# Side-chain swaps in a minibinder against a Tempevirinae HNH endonuclease

The target is an HNH endonuclease from Tempevirinae, or possibly one domain of it.

Target sequence: MYIKKKMKCVSVNYACSGMFKPGEIYTAQKLKTSTGSFYVSNSKGHRMFLNGGEGTKVMAHAMVMAEFEEVKDENNKRVKHRFTDNHGDAIDVYKFGDRVFIDGTFECGRRPDFRSILTVDQVRKLADKLNDLADEIEYKQIHFN

The binder is a helical miniprotein of 77 residues.

Starting sequence: GPTPAEEAEYQAAKKEGIAQMEAYIAEKEADLKGGVPVSTSELEFVASFREAVKKLKAGERLNIDHILNAIGFVKDQ

The site on the target combines strand residues, including H46, M48, F49, M59, M63 and M65, with helical M19 and loop residues such as A15, C16, N51 and H61. The starting binder meets it mainly through helix 3, while helix 1 touches the target's S34 and T35. All structures and binding effects here are computed, not observed.

Each mutant is built on the current lead, the best design so far. Swapped positions always belong to the binder.

## E9R + N69D

The E9R + N69D variant is predicted to be a far weaker binder than the starting design, and it finds no reliable pose. In the start, E9 on helix 1 hydrogen-bonds to the target's S34 and T35. N69 on helix 3 bonds to the target's N51 and to the backbone of its F49 and M59. Arginine reverses the first residue's charge, and aspartate removes the second's hydrogen-bond donor. Either could matter.

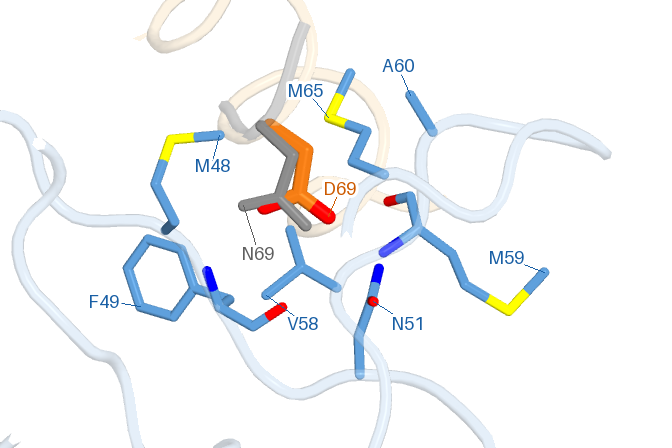
N69D overlaid on the starting pose near target F49, N51 and M59, with the old side chain gray, the new one orange and target residues blue. In every panel, a dashed line is a polar contact in that particular model; the text follows the consensus of the predictions, so the two can differ.

## E6A + N69D

The computed outcome for E6A + N69D, against the starting design, is a large loss. Again no pose is dependable. Alanine shortens a helix 1 side chain that rested on the target's T35. Suspicion falls on the recurring N69D, although neither mutant isolates it.

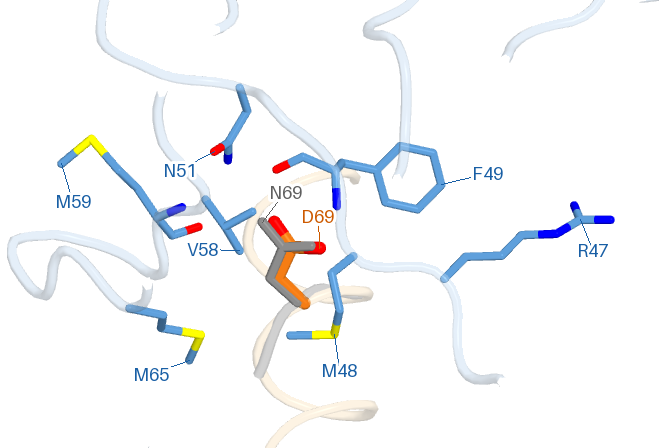
N69D overlaid on the starting pose beside target M48, F49, N51 and M59.

## D65F + F73M

With D65F + F73M, binding drops steeply, per model, and the placement becomes uncertain. Both positions lie on helix 3. D65 hydrogen-bonds to the target's S37, which phenylalanine cannot do. F73 covers the target's A15, C16, M19 and M65, a greasy patch where methionine would substitute a flexible chain for a rigid ring.

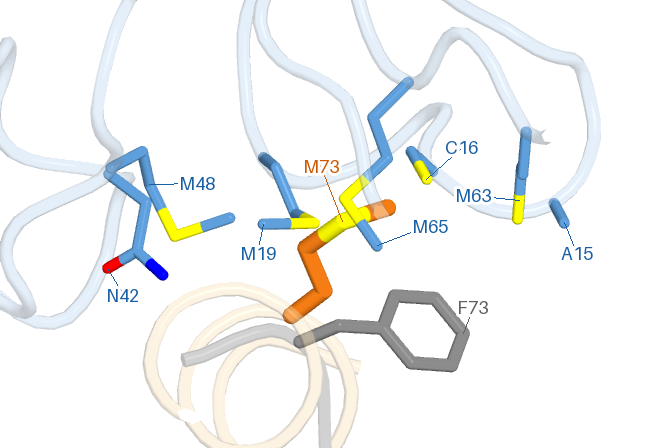
F73M overlaid on the starting pose among target A15, C16, M19 and M65.

## H66Y + K75L

With H66Y + K75L in place, the binder is predicted to outperform the starting design, and it becomes the current lead. Tyrosine gives up histidine's hydrogen bond to the backbone of target H61, but lies against the target's N51 as well as M59, A60 and H61. Leucine keeps lysine's contact with target H46 without the charge.

The interface also shifts. Helix 1 loosens its hold, while the binder's S39, S41 and E44 reach the target's Y14, A15 and M63, respectively. The gain cannot be assigned to either swap alone.

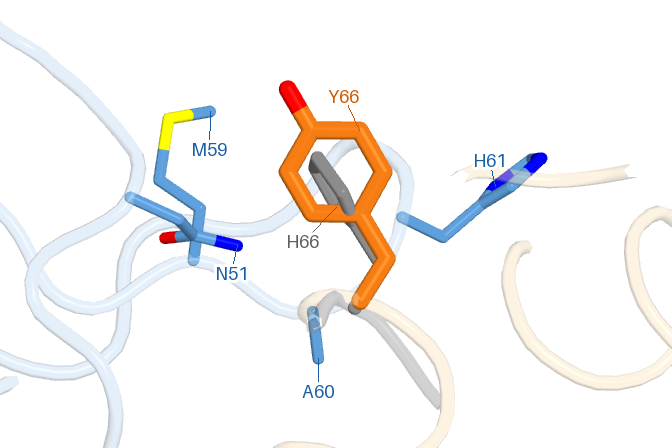
H66Y beside target N51, M59, A60 and H61.

## D76S

The D76S mutant is modelled to bind much more strongly than the current lead, and replaces it. Near the end of helix 3, aspartate touched the target's M19, N42 and K44 and hydrogen-bonded to its S43 and K44. Serine stays against M19 and K44 but bonds to N42 instead. A small, neutral hydroxyl plausibly costs less to tuck beside a methionine than a carboxylate, which must shed tightly held water.

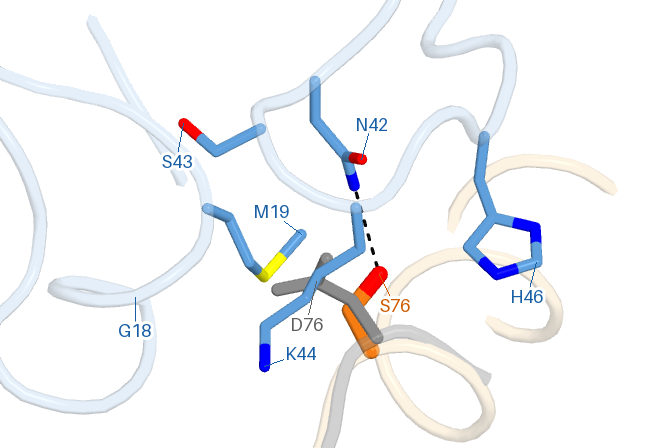
D76S near target M19, N42, S43 and K44.

## F45L

The F45L variant's predicted affinity sinks below that of the current lead. From helix 2, phenylalanine spans the target's N13, A15, C16, M63 and M65. Leucine reaches only M63, and the binder's S41 and S48 lose their hydrogen bonds to target N13 and H61. The patch seems to need the ring's breadth as well as its hydrophobicity.

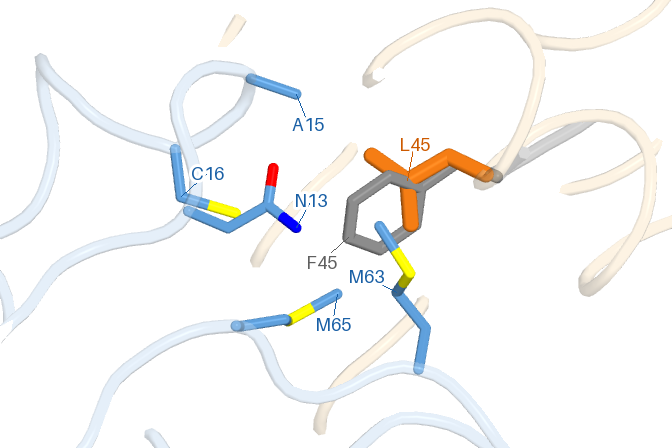
F45L facing target N13, A15, C16, M63 and M65.

## D65Y + Y66L

The D65Y + Y66L variant is expected to be a much weaker binder than the current lead. Tyrosine at 65 leans on the target's G36 and F49 but forfeits the bond to S37. Leucine at 66 only grazes the target's N51, M59 and H61, where the ring had rested. Losing a polar anchor and a flat packing surface together may explain the size of the fall.

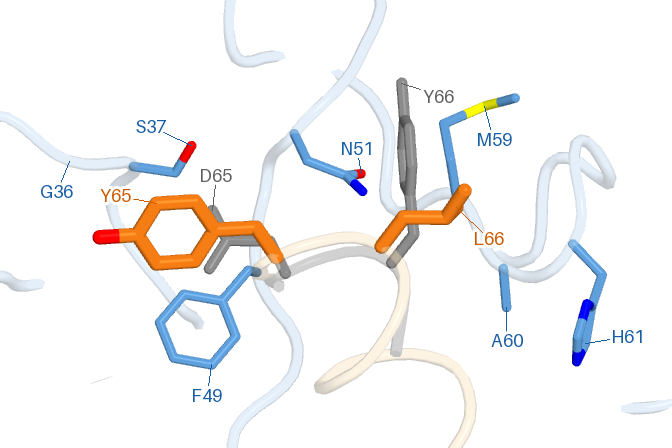
D65Y and Y66L near target S37, F49, N51 and H61.

## N69L + F73I

For N69L + F73I, the modelled result relative to the current lead is a heavy loss. No convincing pose emerges. Leucine is about the size of asparagine but cannot bond to the backbone of target F49 and M59, so it risks burying unpaired polar groups. Isoleucine offers less surface than phenylalanine to the patch around target M19.

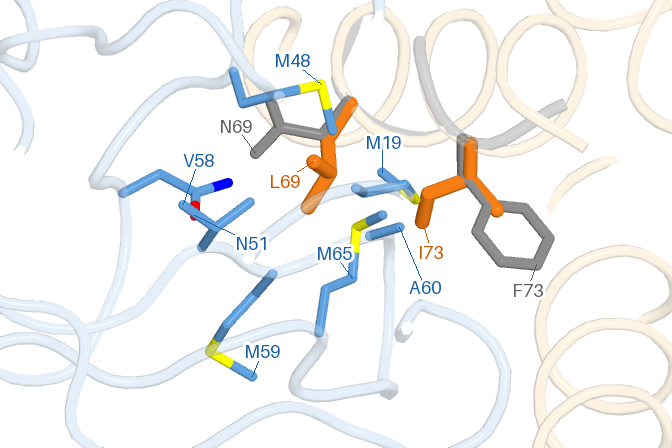
N69L and F73I overlaid on the lead's pose near target M19, M48, N51 and M59.

## Y66M + Q77P

Y66M + Q77P lowers binding sharply, per model. Methionine touches the target's A60 and H61 but leaves N51 and M59. At the binder's C-terminus, glutamine hydrogen-bonded to the backbone of target A15. Proline has no donor and rests on target K44 instead. Both ends of the helix 3 contact thus appear less secure.

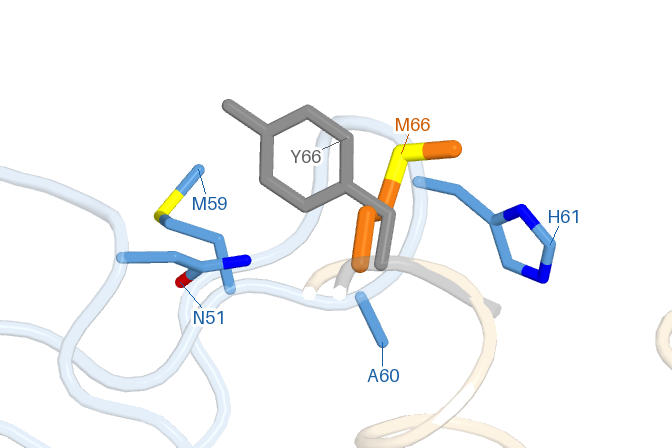
Y66M beside target N51, M59, A60 and H61.

## F49G + L75F

Carrying F49G + L75F, the binder is predicted to underperform the current lead by a wide margin. The binder's F49, on helix 2, only brushed target A60, and glycine makes no lasting contact. Phenylalanine at 75 meets target H46 just as leucine did. These contacts explain little. Glycine may destabilize helix 2, which would fit the contacts lost by the binder's F45 and S48.

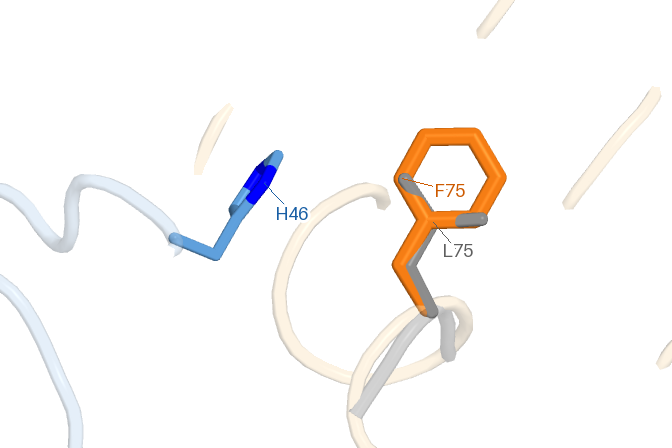
L75F beside target H46.

## N69H + S76G

The N69H + S76G mutant binds far more weakly than the current lead in the computation, with no trustworthy pose. Histidine can form hydrogen bonds, but its ring may not fit where asparagine pairs with the target backbone. Glycine removes the hydroxyl that bonded to target N42 and makes the helix end more flexible.

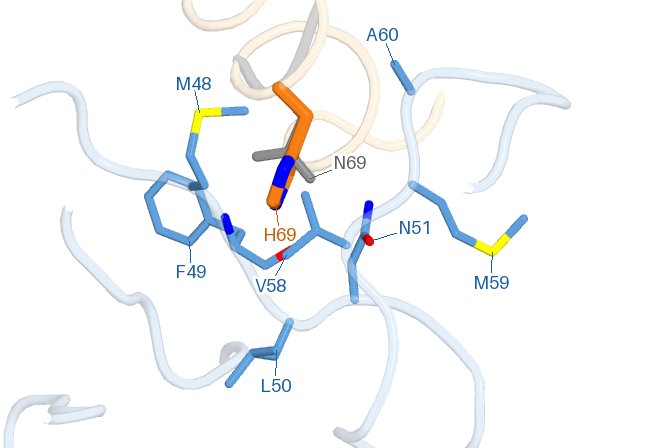
N69H overlaid on the lead's pose among target M48, F49, N51 and M59.

## F45L + F73L

The affinity of F45L + F73L is expected to fall short of the current lead's. L45 reaches only the target's M63 and M65. L73 keeps the target's C16 and M65 but releases A15 and M19. Both leucines cover less of the shared patch, though F45L alone was already unfavorable, so the cost of F73L is unclear.

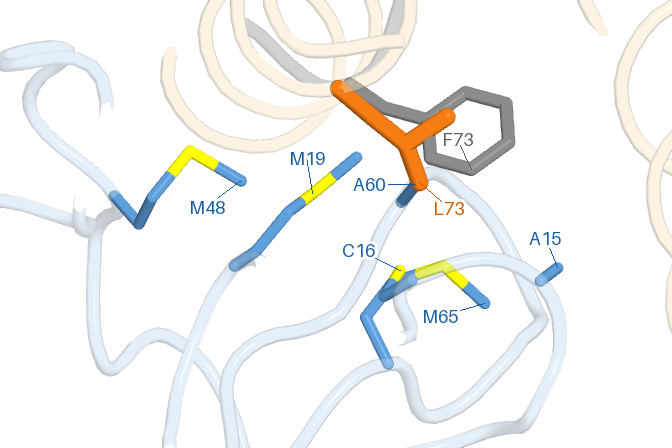
F73L among target A15, C16, M19 and M65.

## E44I + Y66F

The E44I + Y66F variant is a weaker binder than the current lead, by prediction. On helix 2, isoleucine touches target M63 as glutamate did. Phenylalanine at 66 contacts the target's A60 and H61 but no longer N51 or M59. Like leucine and methionine here, it lacks a polar group, which may help a side chain settle beside N51.

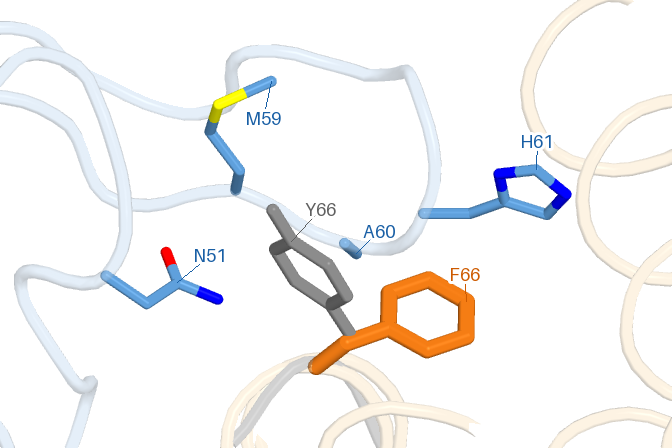
Y66F near target N51, M59, A60 and H61.

## G72Y

The predicted outcome for G72Y, compared with the current lead, is a wash, and the swap is not kept. Glycine on helix 3 scarcely met the target. Tyrosine lies against the target's H46 and M48, but the binder's L75 loses H46. One contact seems simply to be traded for another.

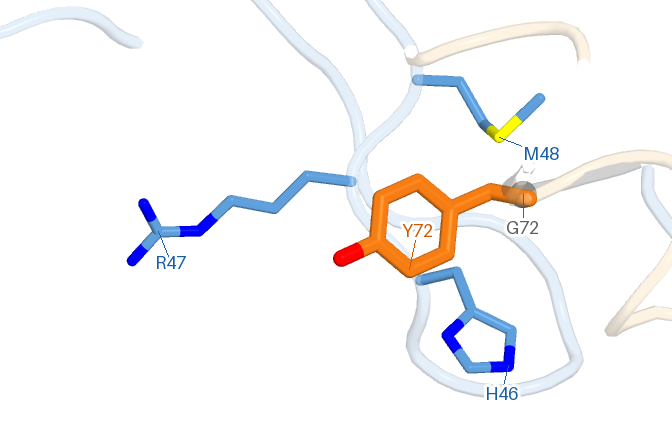
G72Y beside target H46, R47 and M48.

## A52Y + F73M

With A52Y + F73M, binding holds about steady, per model, and the lead is unchanged. Tyrosine on helix 2 keeps alanine's contact with target H61 and adds a bond to its backbone, while the binder's S48 loses its bond to H61. Methionine retains the target's A15, C16, M19 and M65. This hints that D65F drove the loss in D65F + F73M, though the backgrounds differ and A52Y could mask a cost.

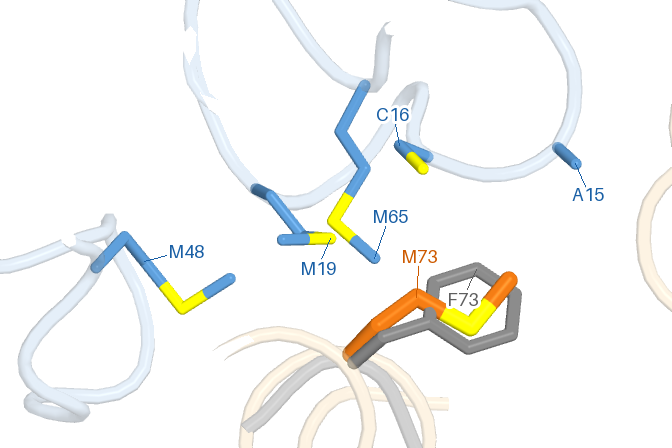
F73M against target A15, C16, M19 and M65.

## E51M + N69D

With E51M + N69D, the modelled binder underperforms the current lead. Methionine on helix 2 touches target H61, as glutamate did. A pose survives this time, and D69 still bonds to the target's N51 and F49 backbone. The bond to the backbone of target M59 disappears, consistent with that site needing asparagine's donor.

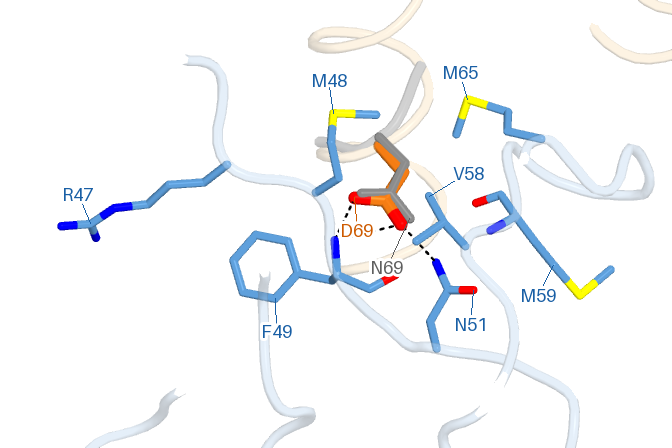
N69D among target F49, N51, V58 and M59.

## A52V + Y66H

The A52V + Y66H mutant is computed to bind more strongly than the current lead, and takes its place. Valine offers target H61 a slightly larger nonpolar surface than alanine. Histidine, the original residue at 66, hydrogen-bonds to the target's N51 and the backbone of H61, where tyrosine only packed. Either swap could supply the gain, and the return of histidine leaves open whether H66Y ever helped.

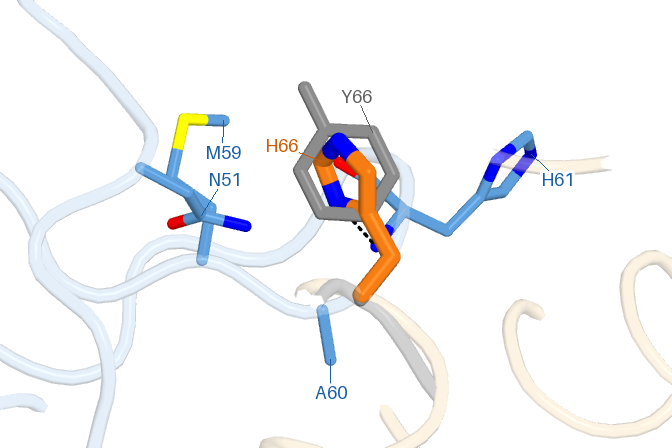
Y66H beside target N51, M59, A60 and H61.

## What this target wants from a binder

The best design carries A52V + K75L + D76S. It is predicted to bind far better than the start, with a confidently modelled interface.

Final sequence: GPTPAEEAEYQAAKKEGIAQMEAYIAEKEADLKGGVPVSTSELEFVASFREVVKKLKAGERLNIDHILNAIGFVLSQ

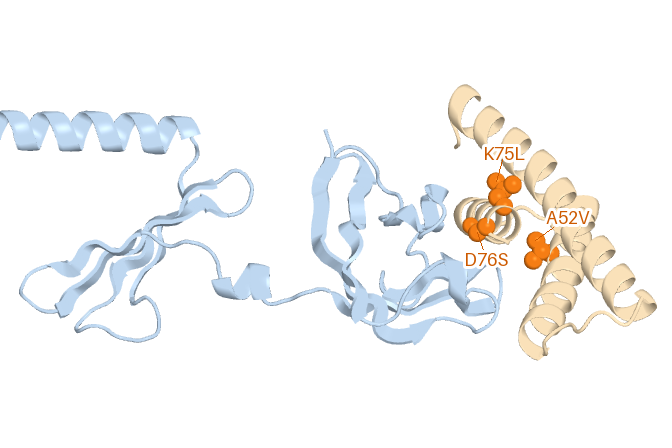
The final complex, with the target pale blue, the binder pale orange and side chains that differ from the start as orange spheres.

The predictions favor a line of polar anchors along the binder's helix 3: D65 for target S37, H66 for target N51 and H61, and N69 for the backbone of target F49 and M59. The clearest single gain is a small, neutral serine at 76, bonding to target N42.

They also favor broad hydrophobic cover over the target's A15, C16 and nearby methionines. Phenylalanine serves at binder positions 45 and 73, and methionine may be tolerated at 73. The binder's V52 and L75 rest on the target's H61 and H46, though each arrived with a second swap.

The predictions argue against aspartate at 76 and leucine at 45. On the evidence of paired swaps, they also discourage replacing N69, aromatic rings at 65, wholly nonpolar residues at 66, glycine at 49 and proline at 77. Extra bulk at 72 brings no predicted benefit.